Biochemist: The target is bacterial ribosome-binding factor A: MSHRRERVARDLRNRLAQIIEQRVEDPRLRGVTITGVKASADFSYLRVFFRTLGDREQATQAFNQAKPFIRRCLGDGSRLRRVPELDFRIDKSLDSAARIDEILKELETQRAASRSGAGRPGEDEEEPA

The starting design is a 63-residue minibinder: PPGEPNYTPAEIARKLAAIEGFLEYLLRKQRRGEPFSPEDEREKARHLRVHGQIKRQRARAAQ

Modelled complex:
């Protein structure tokens, strides 16, 4: 992605986050965070990634129903000649990121316990295999 | 920032899934009491380097 396209995409991400937080009153979108935006080369199309603390399918449905309103809000403050089509997608990378952090913590904890156990008797501090 | 990759959201998802899968393999190996091979250590370092790149990219994007 070129520097110009990247900058515009970042600006659109920020605007979308603001619109959703401040102007969309659908309860299915409470706790939603926009995590990324990918624009087509001509900005006719934006793929918008999100996470939610709530139901993922209901949030997706709410986005699809609110899409015309969101596009209208985006057009009001945009320097784009055309308002892009929006494609809202769940950001599944946060599930993997959370699990990665859990595993790293567990690997480090077991490594630290083994190091400590080498200097004293290990009685009840055994981790399951 | 110069020299840092700028992954797309789809690339991030794929890379995090790959990192997760490899770390699950290491966790299962550790739970069996099996030591990490030199290749395991190399692959761990590679995956954690990518993980760090993604974390730094996300921190930049959150500004």
């Amino acid at each position: 992605m070129s520097h110009r396209r990247e900058r515009v995409a970042r600006d659109l991400r920020n605007r979308l986050a603001q619109i959703i937080e401040q102007r969309v009153e659908d309860p299915r979108l409470r706790g939603v965070t926009i995590t990324g935006v990918k624009a087509s080369a001509d900005f006719s199309y934006l793929r918008v990634f999100f996470r939610t603390l709530g139901d993922r399918e209901q949030a997706t449905q709410a986005f699809n129903q609110a899409k015309p309103f969101i596009r209208r809000c985006l057009g009001d403050g945009s320097r784009l000649r055309r308002v892009p089509e929006l494609d809202f997608r769940i950001d599944k990378s946060l599930d993997s990121a959370a699990r990665i952090d859990e595993i790293l913590k567990e690997l480090e904890t077991q490594r630290a316990a083994s190091r400590s156990g080498a200097g004293r008797p290990g009685e009840d501090e055994e981790e399951p295999a | 920032p110069p020299g840092e990759p700028n992954y797309t959201p789809a690339e991030i998802a794929r890379k995090l899934a790959a990192i997760e899968g490899f770390l699950e393999y290491l966790l299962r190996k550790q739970r069996r009491g099996e030591p990490f091979s030199p290749e395991d250590e190399r692959e761990k370092a590679r995956h954690l380097r990518v993980h760090g790149q993604i974390k730094r990219q996300r921190a930049r994007a959150a500004q």

How does it sit?

Structural biologist: Two binder helices lie against a target helix. The binder's Leu16, Ile19, Leu23, Leu27, Leu48 and His51 cover the target's Ile100, Ile103 and Leu104, with polar contacts alongside. All structures and changes in binding here are computed rather than measured. Each design is built on the best so far, the reference, and compared with it.

Biochemist: Take E20I/Q30K, in the first helix. The binder's Glu20 and Gln30 hydrogen-bond to the target's Ser96 and Gln110, respectively.

Structural biologist: It ranks worse. Lys30 bonds to the target's Leu107 backbone, but both original hydrogen bonds disappear, and either loss could matter.

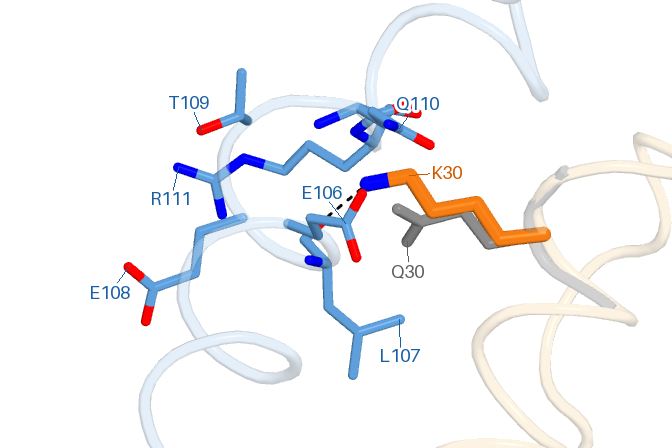
Q30K near target Leu107 and Gln110, with the old side chain gray, the new one orange and target residues blue. Throughout, dashed lines are the polar contacts of just the one model drawn; the text counts only contacts that most of the models share.

Biochemist: What about L27W? Leu27 rests against the target's Ile103 and Glu106.

Structural biologist: A predicted loss. Tryptophan keeps Ile103 and hydrogen-bonds to Glu106, but the binder's Arg31 loses its salt bridge to that glutamate, perhaps crowded out by the ring.

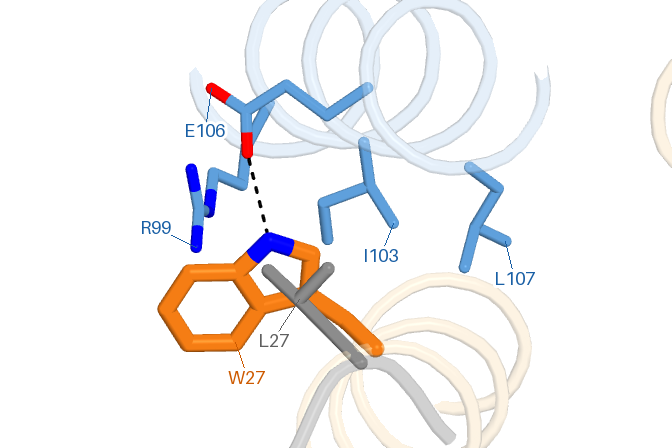
L27W beside target Ile103 and Glu106.

Biochemist: And I19T, where isoleucine touches the target's Ile100?

Structural biologist: It ranks about level. The smaller, more polar threonine still reaches Ile100, which apparently suffices.

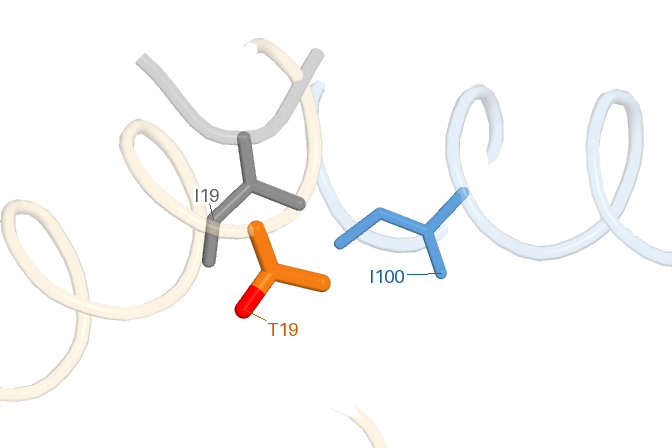
I19T beside target Ile100.

Biochemist: In the second helix, His51 also meets the target's Ile100. What does H51Y do?

Structural biologist: The ranking hardly moves, so histidine stays. Tyrosine adds contact with the target's Leu104 and hydrogen bonds to Asp101 and the Ala97 backbone; the contacts don't explain why no gain follows.

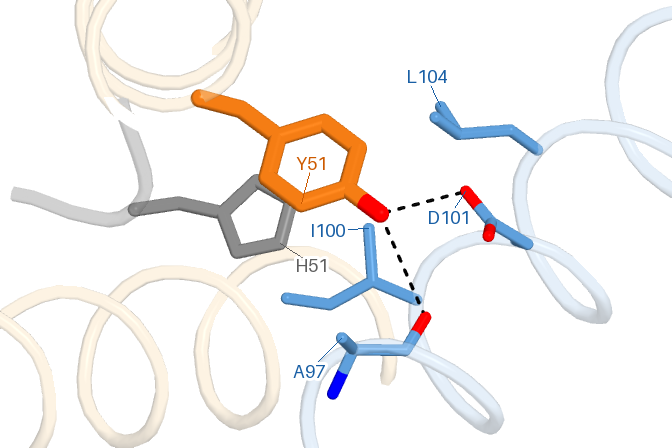
H51Y among target Ala97, Ile100, Asp101 and Leu104.

Biochemist: Ala13, early in the first helix, only grazes the target's Ser93. How does A13I fare?

Structural biologist: It is predicted to strengthen binding and becomes the reference. Isoleucine reaches the target's Phe49, on a strand, and Asp91, in a loop, probably burying surface that alanine leaves open.

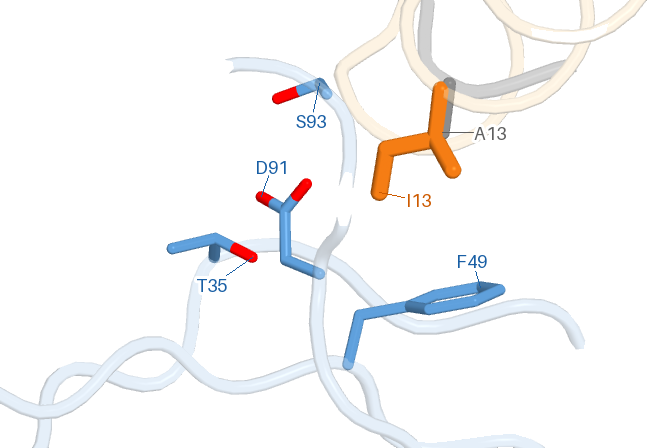
A13I with target Phe49, Asp91 and Ser93.

Biochemist: What about L27I, reshaping the leucine against the target's Ile103 and Glu106?

Structural biologist: Essentially a tie, and it isn't kept. Isoleucine holds both contacts and adds the target's Leu107, so these similarly sized side chains seem interchangeable.

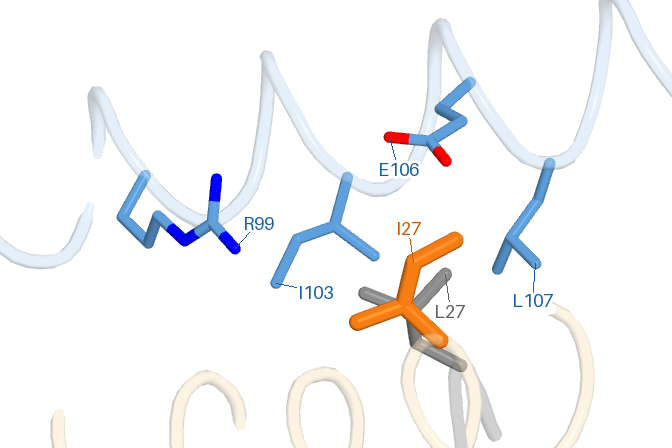
L27I with target Ile103, Glu106 and Leu107.

Biochemist: And L16Y/F36I? Leu16 lies on the target's Ser93 and Ile100, while Phe36, in the binder's loop, brushes the target's Leu107.

Structural biologist: That scores below the reference. Tyr16 adds the target's Ser96 and Ala97, while Ile36 has no lasting contact. Tyrosine may be too bulky, or the loop may need its ring; the pair can't distinguish these.

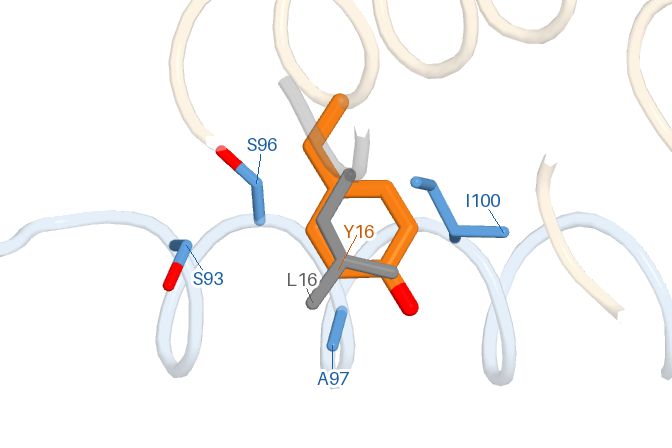
L16Y with target Ser93, Ser96, Ala97 and Ile100.

Biochemist: Ala10 scarcely reaches the target's Val37 and Lys38. What happens with A10V?

Structural biologist: A predicted gain, so Val10 joins Ile13 in the reference. Valine settles against the target's Gly36, Lys38 and Phe49, likely extending the same nonpolar patch over the strands.

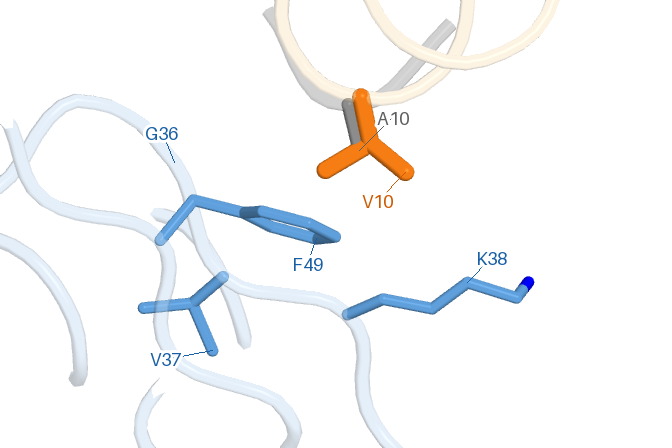
A10V with target Gly36, Val37, Lys38 and Phe49.

Biochemist: K44E reverses a charge in the second helix, where Lys44 has no regular partner on the target.

Structural biologist: It comes out about even, and lysine stays. Glutamate forms a salt bridge with the target's Arg111, perhaps too exposed to water to count for much alone.

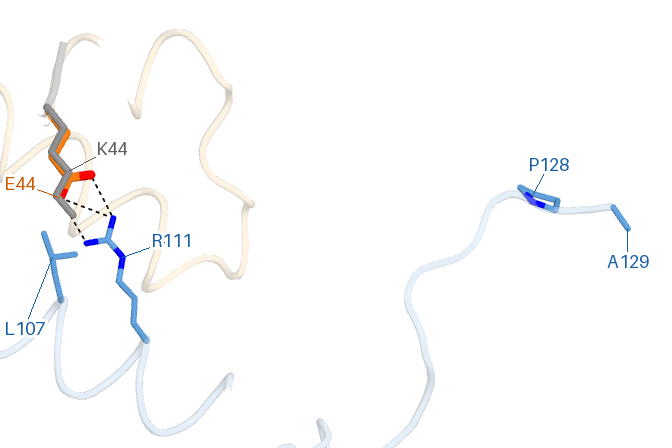
K44E near target Leu107 and Arg111.

Biochemist: How about E20D/E24Q? Glu20 hydrogen-bonds to the target's Ser96, and Glu24 pairs with its Arg99.

Structural biologist: This is predicted to weaken binding. The shorter Asp20 takes over the Arg99 salt bridge but drops the Ser96 bond, and neutral Gln24 keeps only the target's Ile103. A new bridge from binder Glu41 to target Arg111 apparently doesn't compensate.

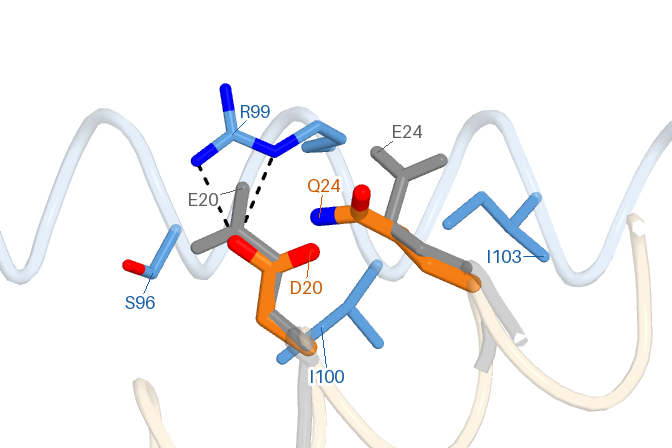
E20D/E24Q with target Ser96, Arg99, Ile100 and Ile103.

Biochemist: And E20L alone? Besides bonding to Ser96, Glu20 leans on the target's Arg99 and Ile100.

Structural biologist: It ranks worse. Leucine touches the same residues but cannot make the hydrogen bond, which suggests that glutamate's polar tip matters.

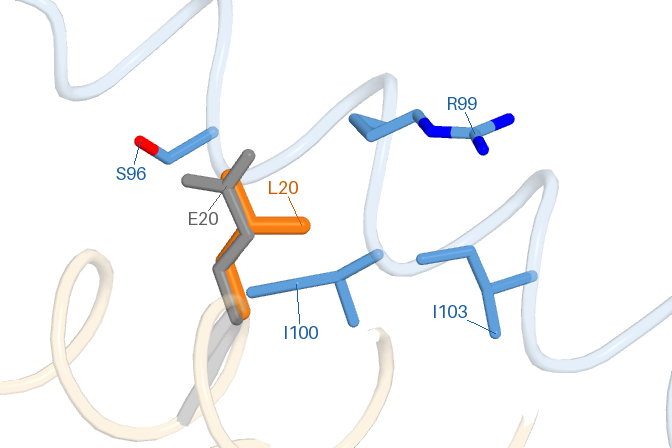
E20L with target Ser96, Arg99 and Ile100.

Biochemist: What does L27I do with Val10 present? Leu27 still meets the target's Ile103 and Glu106.

Structural biologist: There is no appreciable change, and leucine remains. The added contact with the target's Leu107 again seems to bring little.

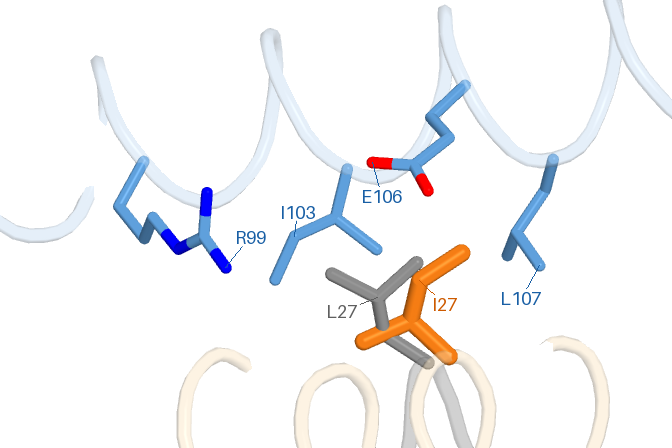
L27I beside target Ile103, Glu106 and Leu107.

Biochemist: Consider L16M/R58K. Leu16 touches the target's Ser93 and Ile100, and Arg58 now sits near the target's like-charged Arg51.

Structural biologist: The pair scores below the reference. Methionine trades Ser93 for the target's Ser96 and Ala97, Lys58 finds no stable partner, and binder Lys55 loses a salt bridge to target Asp101. Either substitution could be responsible.

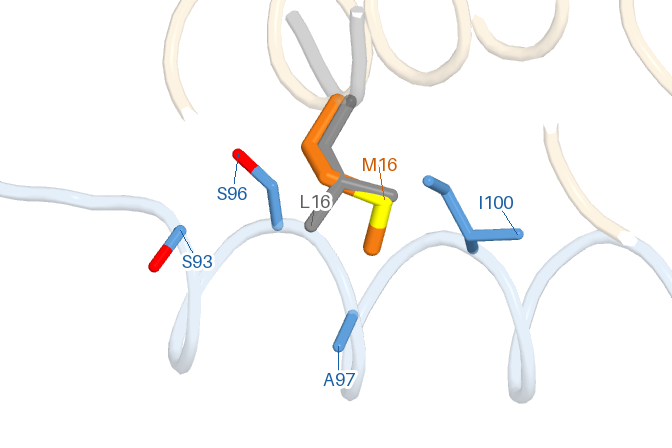
L16M with target Ser93, Ser96, Ala97 and Ile100.

Biochemist: And I13A, where isoleucine lies against the target's Phe49 and Asp91?

Structural biologist: A large predicted loss. Alanine merely skims the target's Ser93, and the binder shifts, parting its Val10 from target Gly36 and its Lys55 from target Asp101. Ile13 appears to anchor this end of the helix.

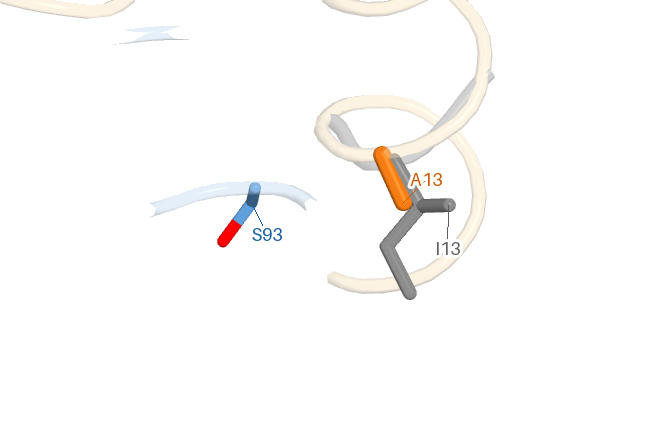
I13A near target Ser93.

Biochemist: What about K44E/H51Y together? Lys44 has no settled contact, and His51 touches the target's Ile100.

Structural biologist: It ranks better, and both enter the reference. Glu44 pairs with the target's Arg111, while Tyr51 covers its Ala97, Ile100 and Leu104 and hydrogen-bonds to Asp101 and the Ala97 backbone. Binder Phe36 also settles onto target Leu107, though binder Lys55 loses its bridge. Each substitution is neutral alone on an earlier reference, so small benefits may be adding up.

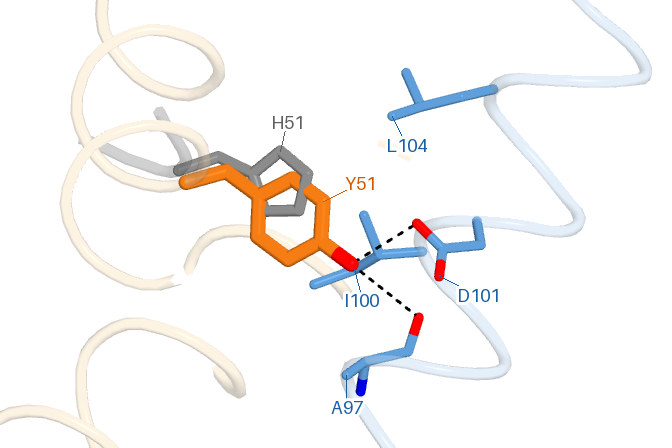
H51Y with target Ala97, Ile100, Asp101 and Leu104.

Biochemist: How does E20V fare, replacing the glutamate bonded to the target's Ser96?

Structural biologist: It ranks far worse. Valine keeps the neighbours without the hydrogen bond, and binder Phe36 leaves target Leu107. Valine's branching near the backbone also suits helices poorly, which may add to the cost.

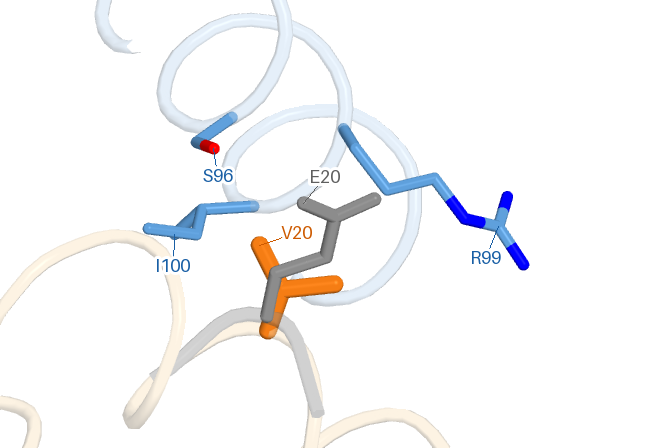
E20V with target Ser96, Arg99 and Ile100.

Biochemist: And E24W/R31L? Glu24 and Arg31 form salt bridges with the target's Arg99 and Glu106, respectively.

Structural biologist: It scores far below the reference. The binder can't be placed reliably, so its new contacts are unknown. Losing both charge pairs is a plausible cause, though tryptophan's bulk could contribute.

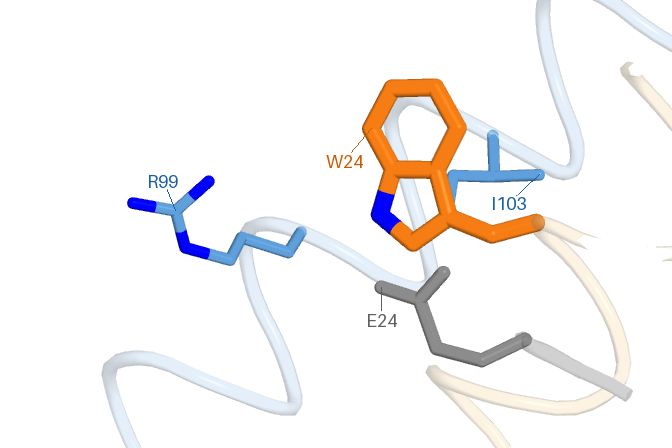
E24W with target Arg99 and Ile103.

Biochemist: What about E44N, where glutamate pairs with the target's Arg111?

Structural biologist: Binding is predicted to weaken. Shorter, uncharged asparagine makes no persistent contact, suggesting that the bridge does contribute in this reference.

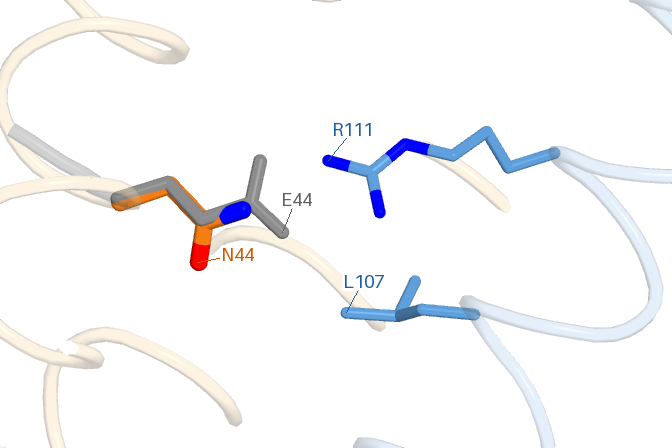
E44N near target Leu107 and Arg111.

Biochemist: And V10I/Q30P? Val10 covers the target's Gly36, Val37, Lys38 and Phe49, and Gln30 lies against its Leu107 and Gln110.

Structural biologist: The predicted loss is large. Ile10 keeps valine's contacts, while Pro30 hardly reaches Gln110, and binder Phe36 picks up target Arg111. Proline disrupts helices, making it the likelier cause, though its effect isn't isolated.

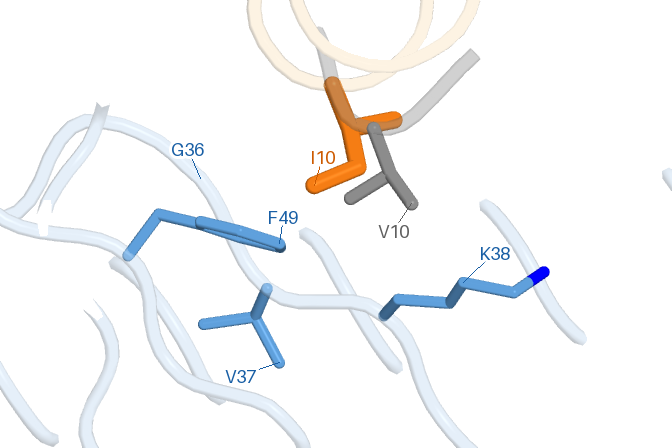
V10I with target Gly36, Val37, Lys38 and Phe49.

Biochemist: Which design is best overall?

Structural biologist: The one carrying A10V/A13I/K44E/H51Y, which ranks far better than the start and has a confidently predicted interface: PPGEPNYTPVEIIRKLAAIEGFLEYLLRKQRRGEPFSPEDEREEARHLRVYGQIKRQRARAAQ

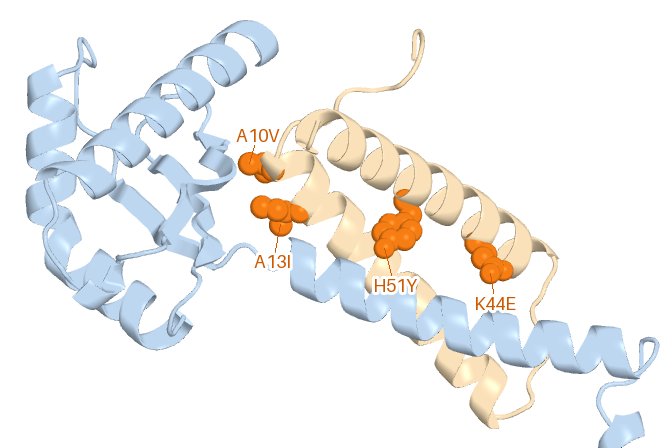
The final complex, with the target pale blue, the binder pale orange and the A10V/A13I/K44E/H51Y side chains as orange spheres.

Biochemist: So what does this target want from a binder?

Structural biologist: The predictions favor a nonpolar face, formed by binder positions 19, 23, 27 and 48, over the target's Ile100, Ile103 and Leu104, although threonine is tolerated at 19. They also favor branched nonpolar side chains at 10 and 13 that reach the strands around the target's Phe49.

Around that core, they favor matched polar partners: binder Glu20 for target Ser96, Glu24 for Arg99 and Arg31 for Glu106, plus Glu44 for Arg111 combined with Tyr51 for Asp101 and Ala97.

They disfavor nonpolar replacements for the binder's Glu20, alanine at 13, tryptophan at 27 and asparagine at 44. Paired substitutions also caution, less directly, against replacing its Leu16, removing the charges at 24 and 31, or putting proline into the contact helix. Extra contacts alone don't ensure a predicted gain, especially when they cost an existing polar bond.